Scientist: The target is the NinB protein from Chitinophagaceae.

Target sequence: MSERVVHIENGKIANPAAIRKQFNELRDGMYLVKVSPRKVRSLSQNAYYWAVVCGMVRDGLRDAGYDDVLTDEDAHEVMKHLFLKKDIVNKKTDESIPSTRSTTELTTFEFSNYIEQIITWAAQYLNIVIPYPNEY

Starting binder sequence: MNYEGMTPEERKEERRRLINELMDIVKIEIGLMKEIKKAVKDGDKKKAKKALKRYEESDKEKKEVQEQLAEV

Co-folded model of the target and the binder:
Amino acid sequence: MSERVVHIENGKIANPAAIRKQFNELRDGMYLVKVSPRKVRSLSQNAYYWAVVCGMVRDGLRDAGYDDVLTDEDAHEVMKHLFLKKDIVNKKTDESIPSTRSTTELTTFEFSNYIEQIITWAAQYLNIVIPYPNEY
Amino acid sequence: MNYEGMTPEERKEERRRLINELMDIVKIEIGLMKEIKKAVKDGDKKKAKKALKRYEESDKEKKEVQEQLAEV
Repeated sequence: MSERVVHIENGKIANPAAIRKQFNELRDGMYLVKVSPRKVRSLSQNAYYWAVVCGMVRDGLRDAGYDDVLTDEDAHEVMKHLFLKKDIVNKKTDESIPSTRSTTELTTFEFSNYIEQIITWAAQYLNIVIPYPNEY
Repeated sequence: MNYEGMTPEERKEERRRLINELMDIVKIEIGLMKEIKKAVKDGDKKKAKKALKRYEESDKEKKEVQEQLAEV
């Protein structure tokens, strides 16, 4: 499946001649056009999470005075505790214990929602702006 | 607590204080989750109940702090 880059600035197509040329080269017929935000090709969603999200949250927490958050992994555990809590129910005892989900258990939608919650929280409470993957 | 008379700088310091309190509680709860999991695995019901009660008390405090943060 081929993908084409469209550049939007100030609500307008910034490269309209290139886009028109690409459409004019198609054979006559009906086509389905899909538009989605351009993703960073060199980074996966997981790599972005570890390299950008966890690192910036770690730094923001340390700036707020949390000396115990030393690594990206420490920030990861804090974020899971805040946004990926789940209860595990022991069917034999009916006891419910608190736990966290692994990020490897998340669907693409769930992982995106998890990251969005972190970005929102970090802006509100850590006063930091975590860039989305298409903003660097 | 009445936040309506605070300057922007006073609100920022109160938010910072509440964030510090929240993170202290999170650290305690992460430790308690590990303690509960171990006690359940060991079949030590008394220890598991005691740790879970402490977790639930901490979780109430965490929710109160989160509510205060939302107001500041």

Colleague: All structures and binding outcomes here are computational estimates, and none has been measured.

Scientist: The first trial is K27D/Y55L. True or false: binding changes very little from the starting design, our template until something beats it.

Colleague: False; predicted binding deteriorates. In the template, binder Lys27 forms a salt bridge with target Asp68, while binder Tyr55 hydrogen-bonds to target Lys85 and rests on target Pro98. Aspartate would set like charges together, and leucine lacks the hydroxyl for that hydrogen bond. Either could hurt, but the variant cannot be placed reliably on the target.

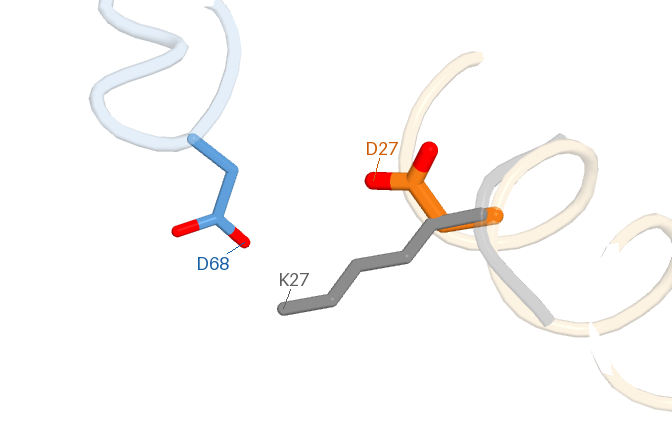
K27D is overlaid on the template's pose near target Asp68, with the old side chain gray, the new one orange and target residues blue. The close-ups each come from a single predicted structure, whose polar contacts are dashed; a bond that most other predictions lack is treated as absent in the text.

Scientist: I'm thinking about R16K/D59E for the binder. Worth it?

Colleague: Not for binding; no change is expected. Binder Arg16 lies against target Ala64, whereas lysine only grazes that residue and neighboring Asp63. Glutamate at 59 preserves the salt bridge to target Lys85, and binder Val26 gains contact with target Val78. Both substitutions conserve charge, which may explain the tolerance. Neither is kept.

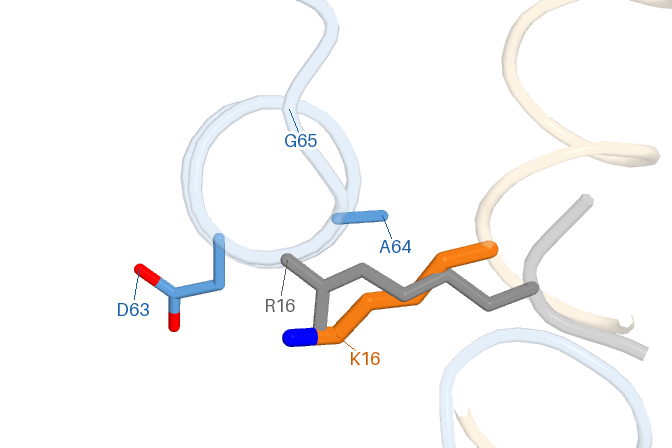
R16K is shown with target Asp63, Ala64 and Gly65.

Scientist: Is the I19A/L69E variant worse at binding than the template?

Colleague: Yes, it is predicted to be worse. The binder's Ile19, on helix 1, and Leu69, on helix 2, both press against target Tyr125. Alanine shrinks one nonpolar side chain and glutamate puts a charge in place of the other, probably leaving the ring poorly covered. The new contacts are uncertain, and the two effects can't be separated.

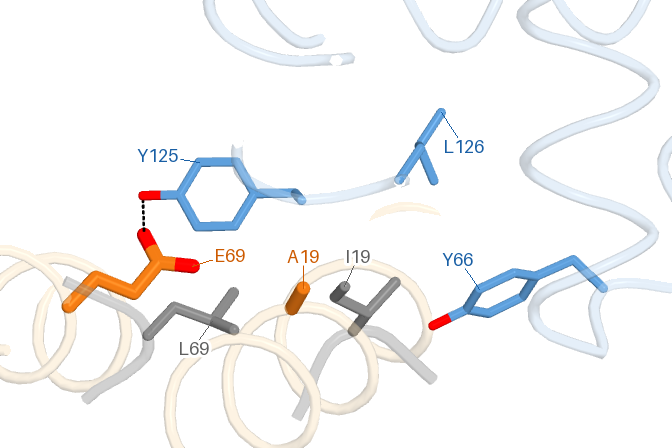
I19A/L69E is shown with target Tyr66, Tyr125 and Leu126.

Scientist: Rank N20D/L22G against the template: which binds more strongly?

Colleague: The template, by prediction. Binder Asn20 hydrogen-bonds to the backbone of target Ala64 and leans on target Tyr66, while binder Leu22 just brushes target Trp121. No dependable pose emerges for the variant. Aspartate cannot donate a hydrogen bond as asparagine does, and glycine tends to loosen helices, so either might be responsible.

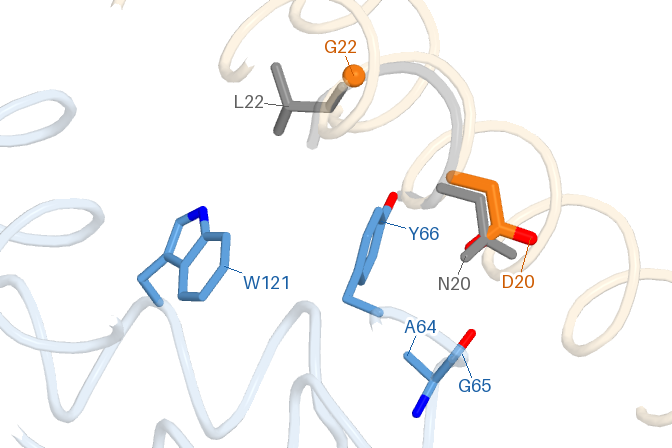
N20D/L22G is overlaid on the template's pose near target Ala64, Tyr66 and Trp121.

Scientist: True or false: I19F changes binding very little.

Colleague: False; modelled binding weakens. Binder Ile19 sits against target Tyr125, and its backbone hydrogen-bonds to target Tyr66. Phenylalanine is also nonpolar, but its broad, rigid ring may not fit between these tyrosines. That remains an inference, since the variant's placement is unclear.

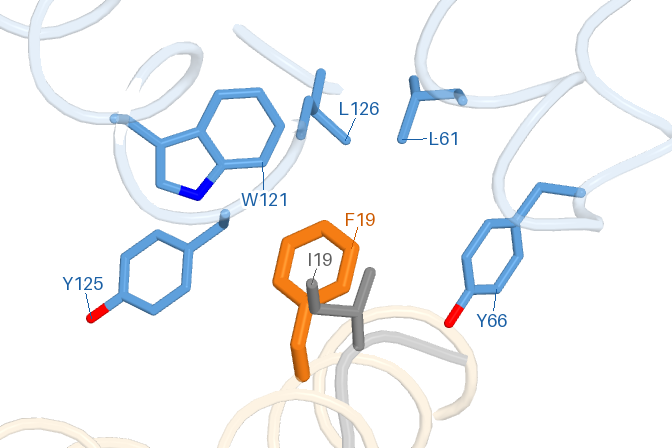
I19F is shown among target Leu61, Tyr66, Trp121, Tyr125 and Leu126.

Scientist: Would E56R/L69M be worth making?

Colleague: Probably, yes. A gain in binding is predicted, and this becomes the template. On helix 2, binder Glu56 has no steady partner, while arginine just reaches target Ser96. Methionine at 69 keeps leucine's contact with target Tyr125. Meanwhile binder Ile19 shifts from target Tyr125 to Trp121, and binder Met33 loses target His81. Flexible methionine may let the aromatic patch settle better, but neither substitution is tested alone.

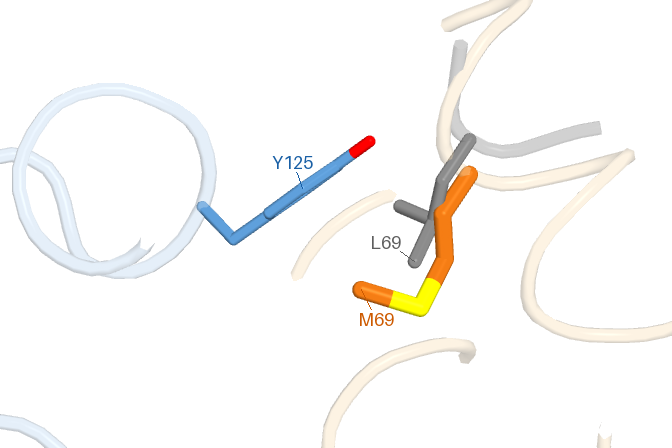
L69M is shown beside target Tyr125.

Scientist: Is L22K worse at binding than this new template?

Colleague: Yes, far worse in the prediction, with no trustworthy bound arrangement. Binder Leu22 makes only glancing contact with target Trp121, too little to explain such a drop. Perhaps a charge is costly beside that nonpolar surface, or leucine supports the binder's own fold.

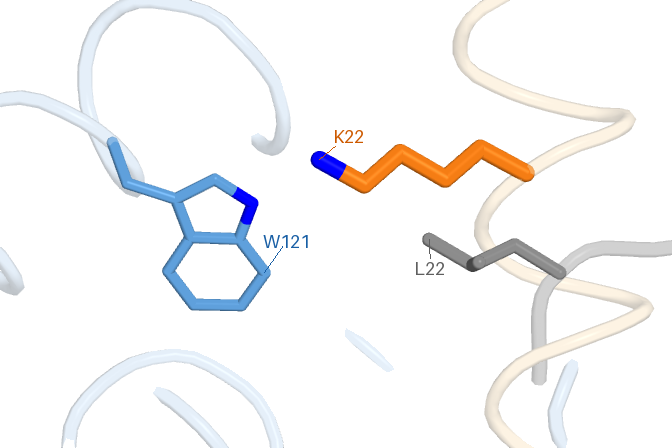
L22K is shown beside target Trp121.

Scientist: Rank L22V against the template: which binds more strongly?

Colleague: The template, by a wide predicted margin. Whether valine retains the light contact with target Trp121 is unresolved. Being nonpolar is apparently insufficient here: valine is shorter than leucine and branches next to the backbone, which suits a helix less well.

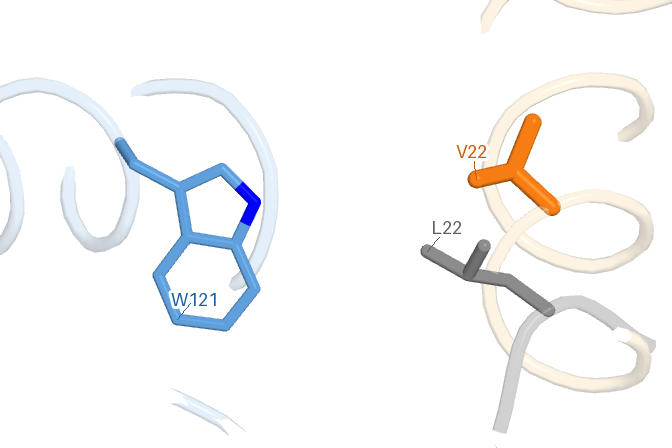
L22V is shown with target Trp121.

Scientist: True or false: M23F makes little difference to binding.

Colleague: False; binding is expected to deteriorate. Binder Met23 nestles among the target's Leu61, Tyr66, Val78 and Trp121. Its unbranched chain can bend to fit that hydrophobic pocket, where a stiff ring probably cannot, although there is no reliable pose to confirm a clash.

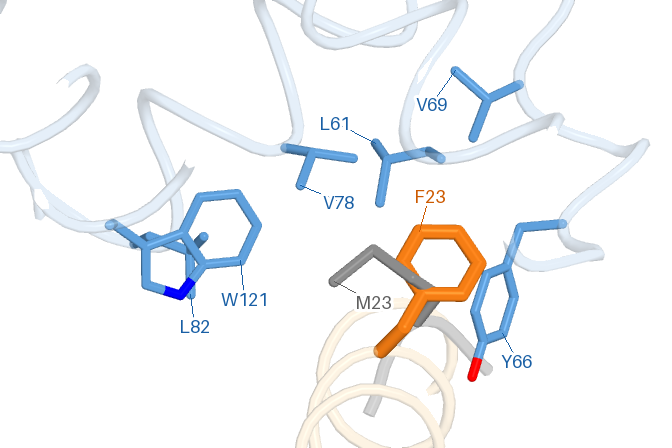
M23F is shown among target Leu61, Tyr66, Val78 and Trp121.

Scientist: What about K62R? Worth it?

Colleague: Probably, yes. Predicted binding improves, so it joins the template. Binder Lys62, on helix 2, lies near the like charge of target Lys85, and so does the arginine. Arginine spreads its charge more widely, which might be easier to accommodate, but the contacts don't explain the gain.

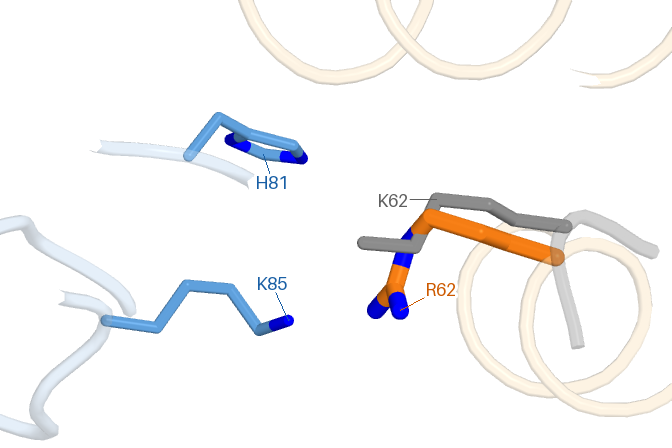
K62R is shown with target His81 and Lys85.

Scientist: Does L22H bind worse than the template?

Colleague: Yes, it is computed to be far worse. Binder Leu22 now skims target Leu82 and Trp121. Histidine keeps only the faint contact with Leu82, and binder Val26 loses its packing against target Val78. Since lysine and valine also fare badly, this position seems to need both leucine's shape and its nonpolar character, perhaps to seat helix 1.

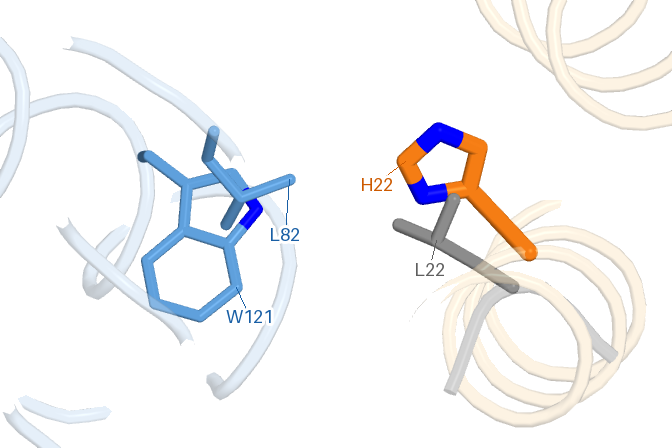
L22H is shown with target Leu82 and Trp121.

Scientist: Which binds more strongly, I19K/M33L or the template?

Colleague: The template is predicted to be much stronger. In it, binder Ile19 now contacts both target Trp121 and Tyr125, and binder Met33 lies along target Pro98 and Ser99. Lysine could bury a charge in the aromatic patch, while leucine has less reach than methionine. The variant's geometry is uncertain, and either substitution could contribute.

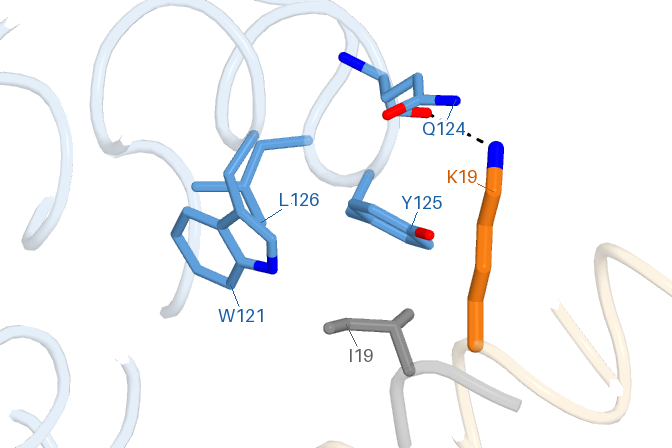
I19K is shown with target Trp121, Gln124, Tyr125 and Leu126.

Scientist: True or false: E29L leaves binding much as it is.

Colleague: False; predicted binding falls sharply. Binder Glu29, on helix 1, both rests against target His81 and hydrogen-bonds to it. Leucine's side chain can offer packing but no hydrogen bond, and no convincing complex emerges. That suggests the polar interaction matters here.

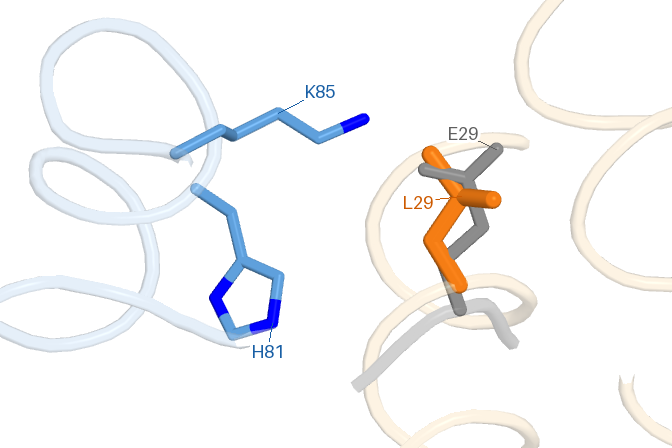
E29L is shown with target His81 and Lys85.

Scientist: Is K37H/A70K worth a trial?

Colleague: Probably, yes. Stronger binding is expected, and both are carried forward. Binder Lys37 has no lasting target contact, but histidine lies against target Ile88 and hydrogen-bonds to the backbone of target Pro98. Position 70 only grazes target Tyr125 with either residue. Binder Asn20 also gains a hydrogen bond to the backbone of target Tyr66, and binder Met33 reaches target Thr100. The histidine contacts offer a plausible explanation, though the gain belongs to the pair.

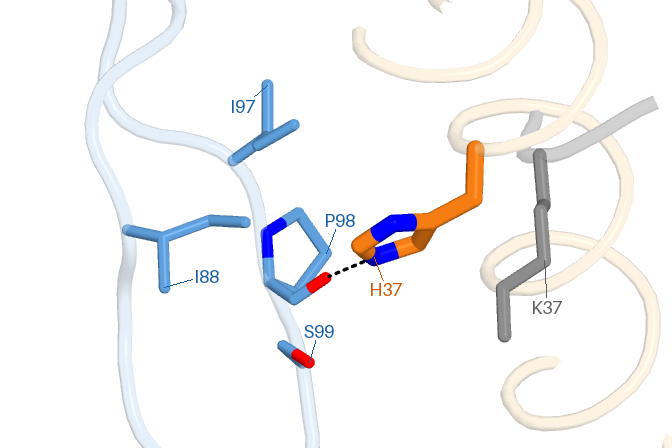
K37H is shown with target Ile88, Ile97, Pro98 and Ser99.

Scientist: Is D59E on its own worse at binding than the template?

Colleague: No, the predictions are comparable. Binder Asp59 has no steady target contact in this template, and neither does glutamate. A salt bridge appears between binder Arg56 and target Asp87 without evident benefit, perhaps because water competes for such charges. Aspartate stays.

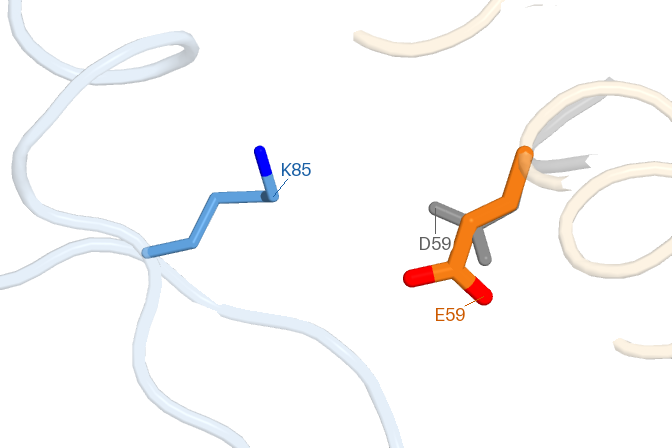
D59E is shown with target Lys85.

Scientist: Rank R15I against the template: which binds more strongly?

Colleague: The variant is predicted to be stronger and becomes the template. Binder Arg15, on helix 1, lies against target Tyr125, and isoleucine does too. It may suit that ring better by covering it without bringing a charge along. The salt bridge from binder Asp59 to target Lys85 also returns.

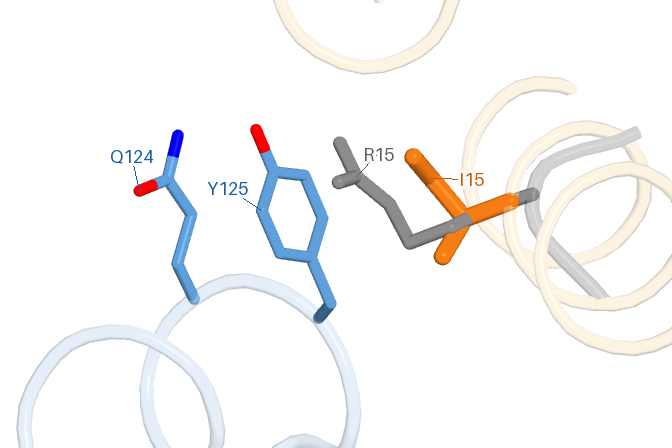
R15I is shown with target Gln124 and Tyr125.

Scientist: True or false: R16K/E21I changes binding very little.

Colleague: True, as modelled, so the template stands. Binder Arg16 hydrogen-bonds to the backbone of target Asp63 and Ala64, while lysine retains only the packing on Ala64. Position 21 makes no steady target contact as glutamate or isoleucine. Those hydrogen bonds may add little, unless the second substitution offsets their loss.

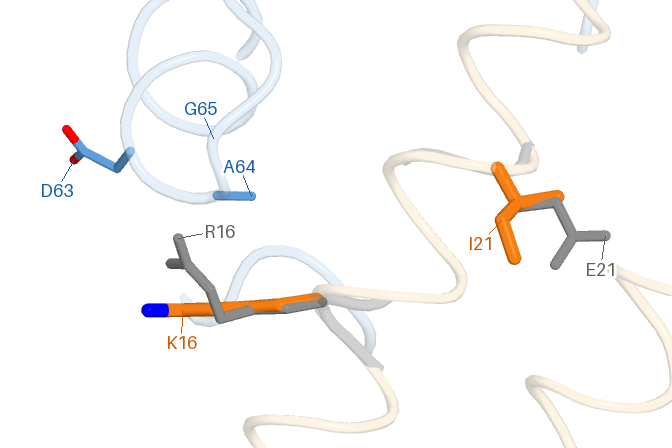
R16K/E21I is shown with target Asp63, Ala64 and Gly65.

Scientist: Which design comes out best overall?

Colleague: The one carrying R15I/K37H/E56R/K62R/L69M/A70K. It is predicted to bind far better than the start, and its interface is modelled with confidence.

Final binder sequence: MNYEGMTPEERKEEIRRLINELMDIVKIEIGLMKEIHKAVKDGDKKKAKKALKRYRESDKERKEVQEQMKEV

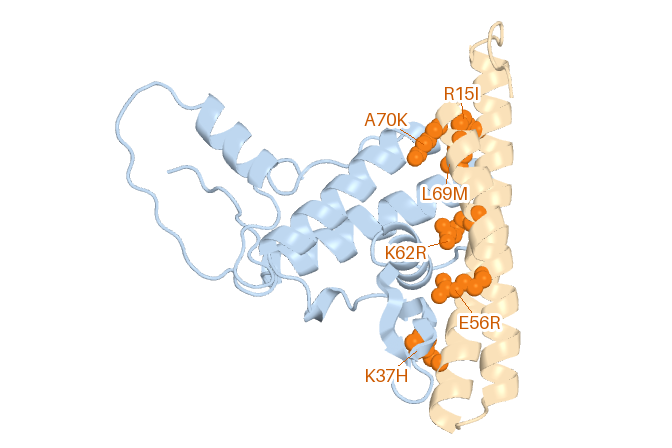
The final complex is shown with the target pale blue, the binder pale orange and side chains that differ from the start as orange spheres.

Scientist: So what does this target want from a binder?

Colleague: The predictions favor closely fitted nonpolar side chains around the target's Trp121 and Tyr125, supplied by the binder's Ile15, Ile19, Met23 and Met69. They strongly favor keeping binder Leu22, despite its slight contact. Further along helix 1, they favor Glu29 hydrogen-bonding to target His81, with binder Val26 and Ile30 packed alongside.

In the best model, the binder's Met33, Ile36, His37, Leu52 and Tyr55 cover the target strand around Pro98. Binder Asn20 hydrogen-bonds to the target backbone, and binder Lys27 and Asp59 pair with target Asp68 and Lys85, respectively. Most of these are never tested singly, so their individual worth is less certain. Arginine is preferred to lysine at binder position 62, and either acidic residue serves at 59.

The predictions argue against phenylalanine at binder positions 19 and 23, leucine at 29, and lysine, valine or histidine at 22. Paired substitutions add weaker warnings against shrinking Ile19, placing a charge at 19 or 69, or facing target Asp68 with another acid.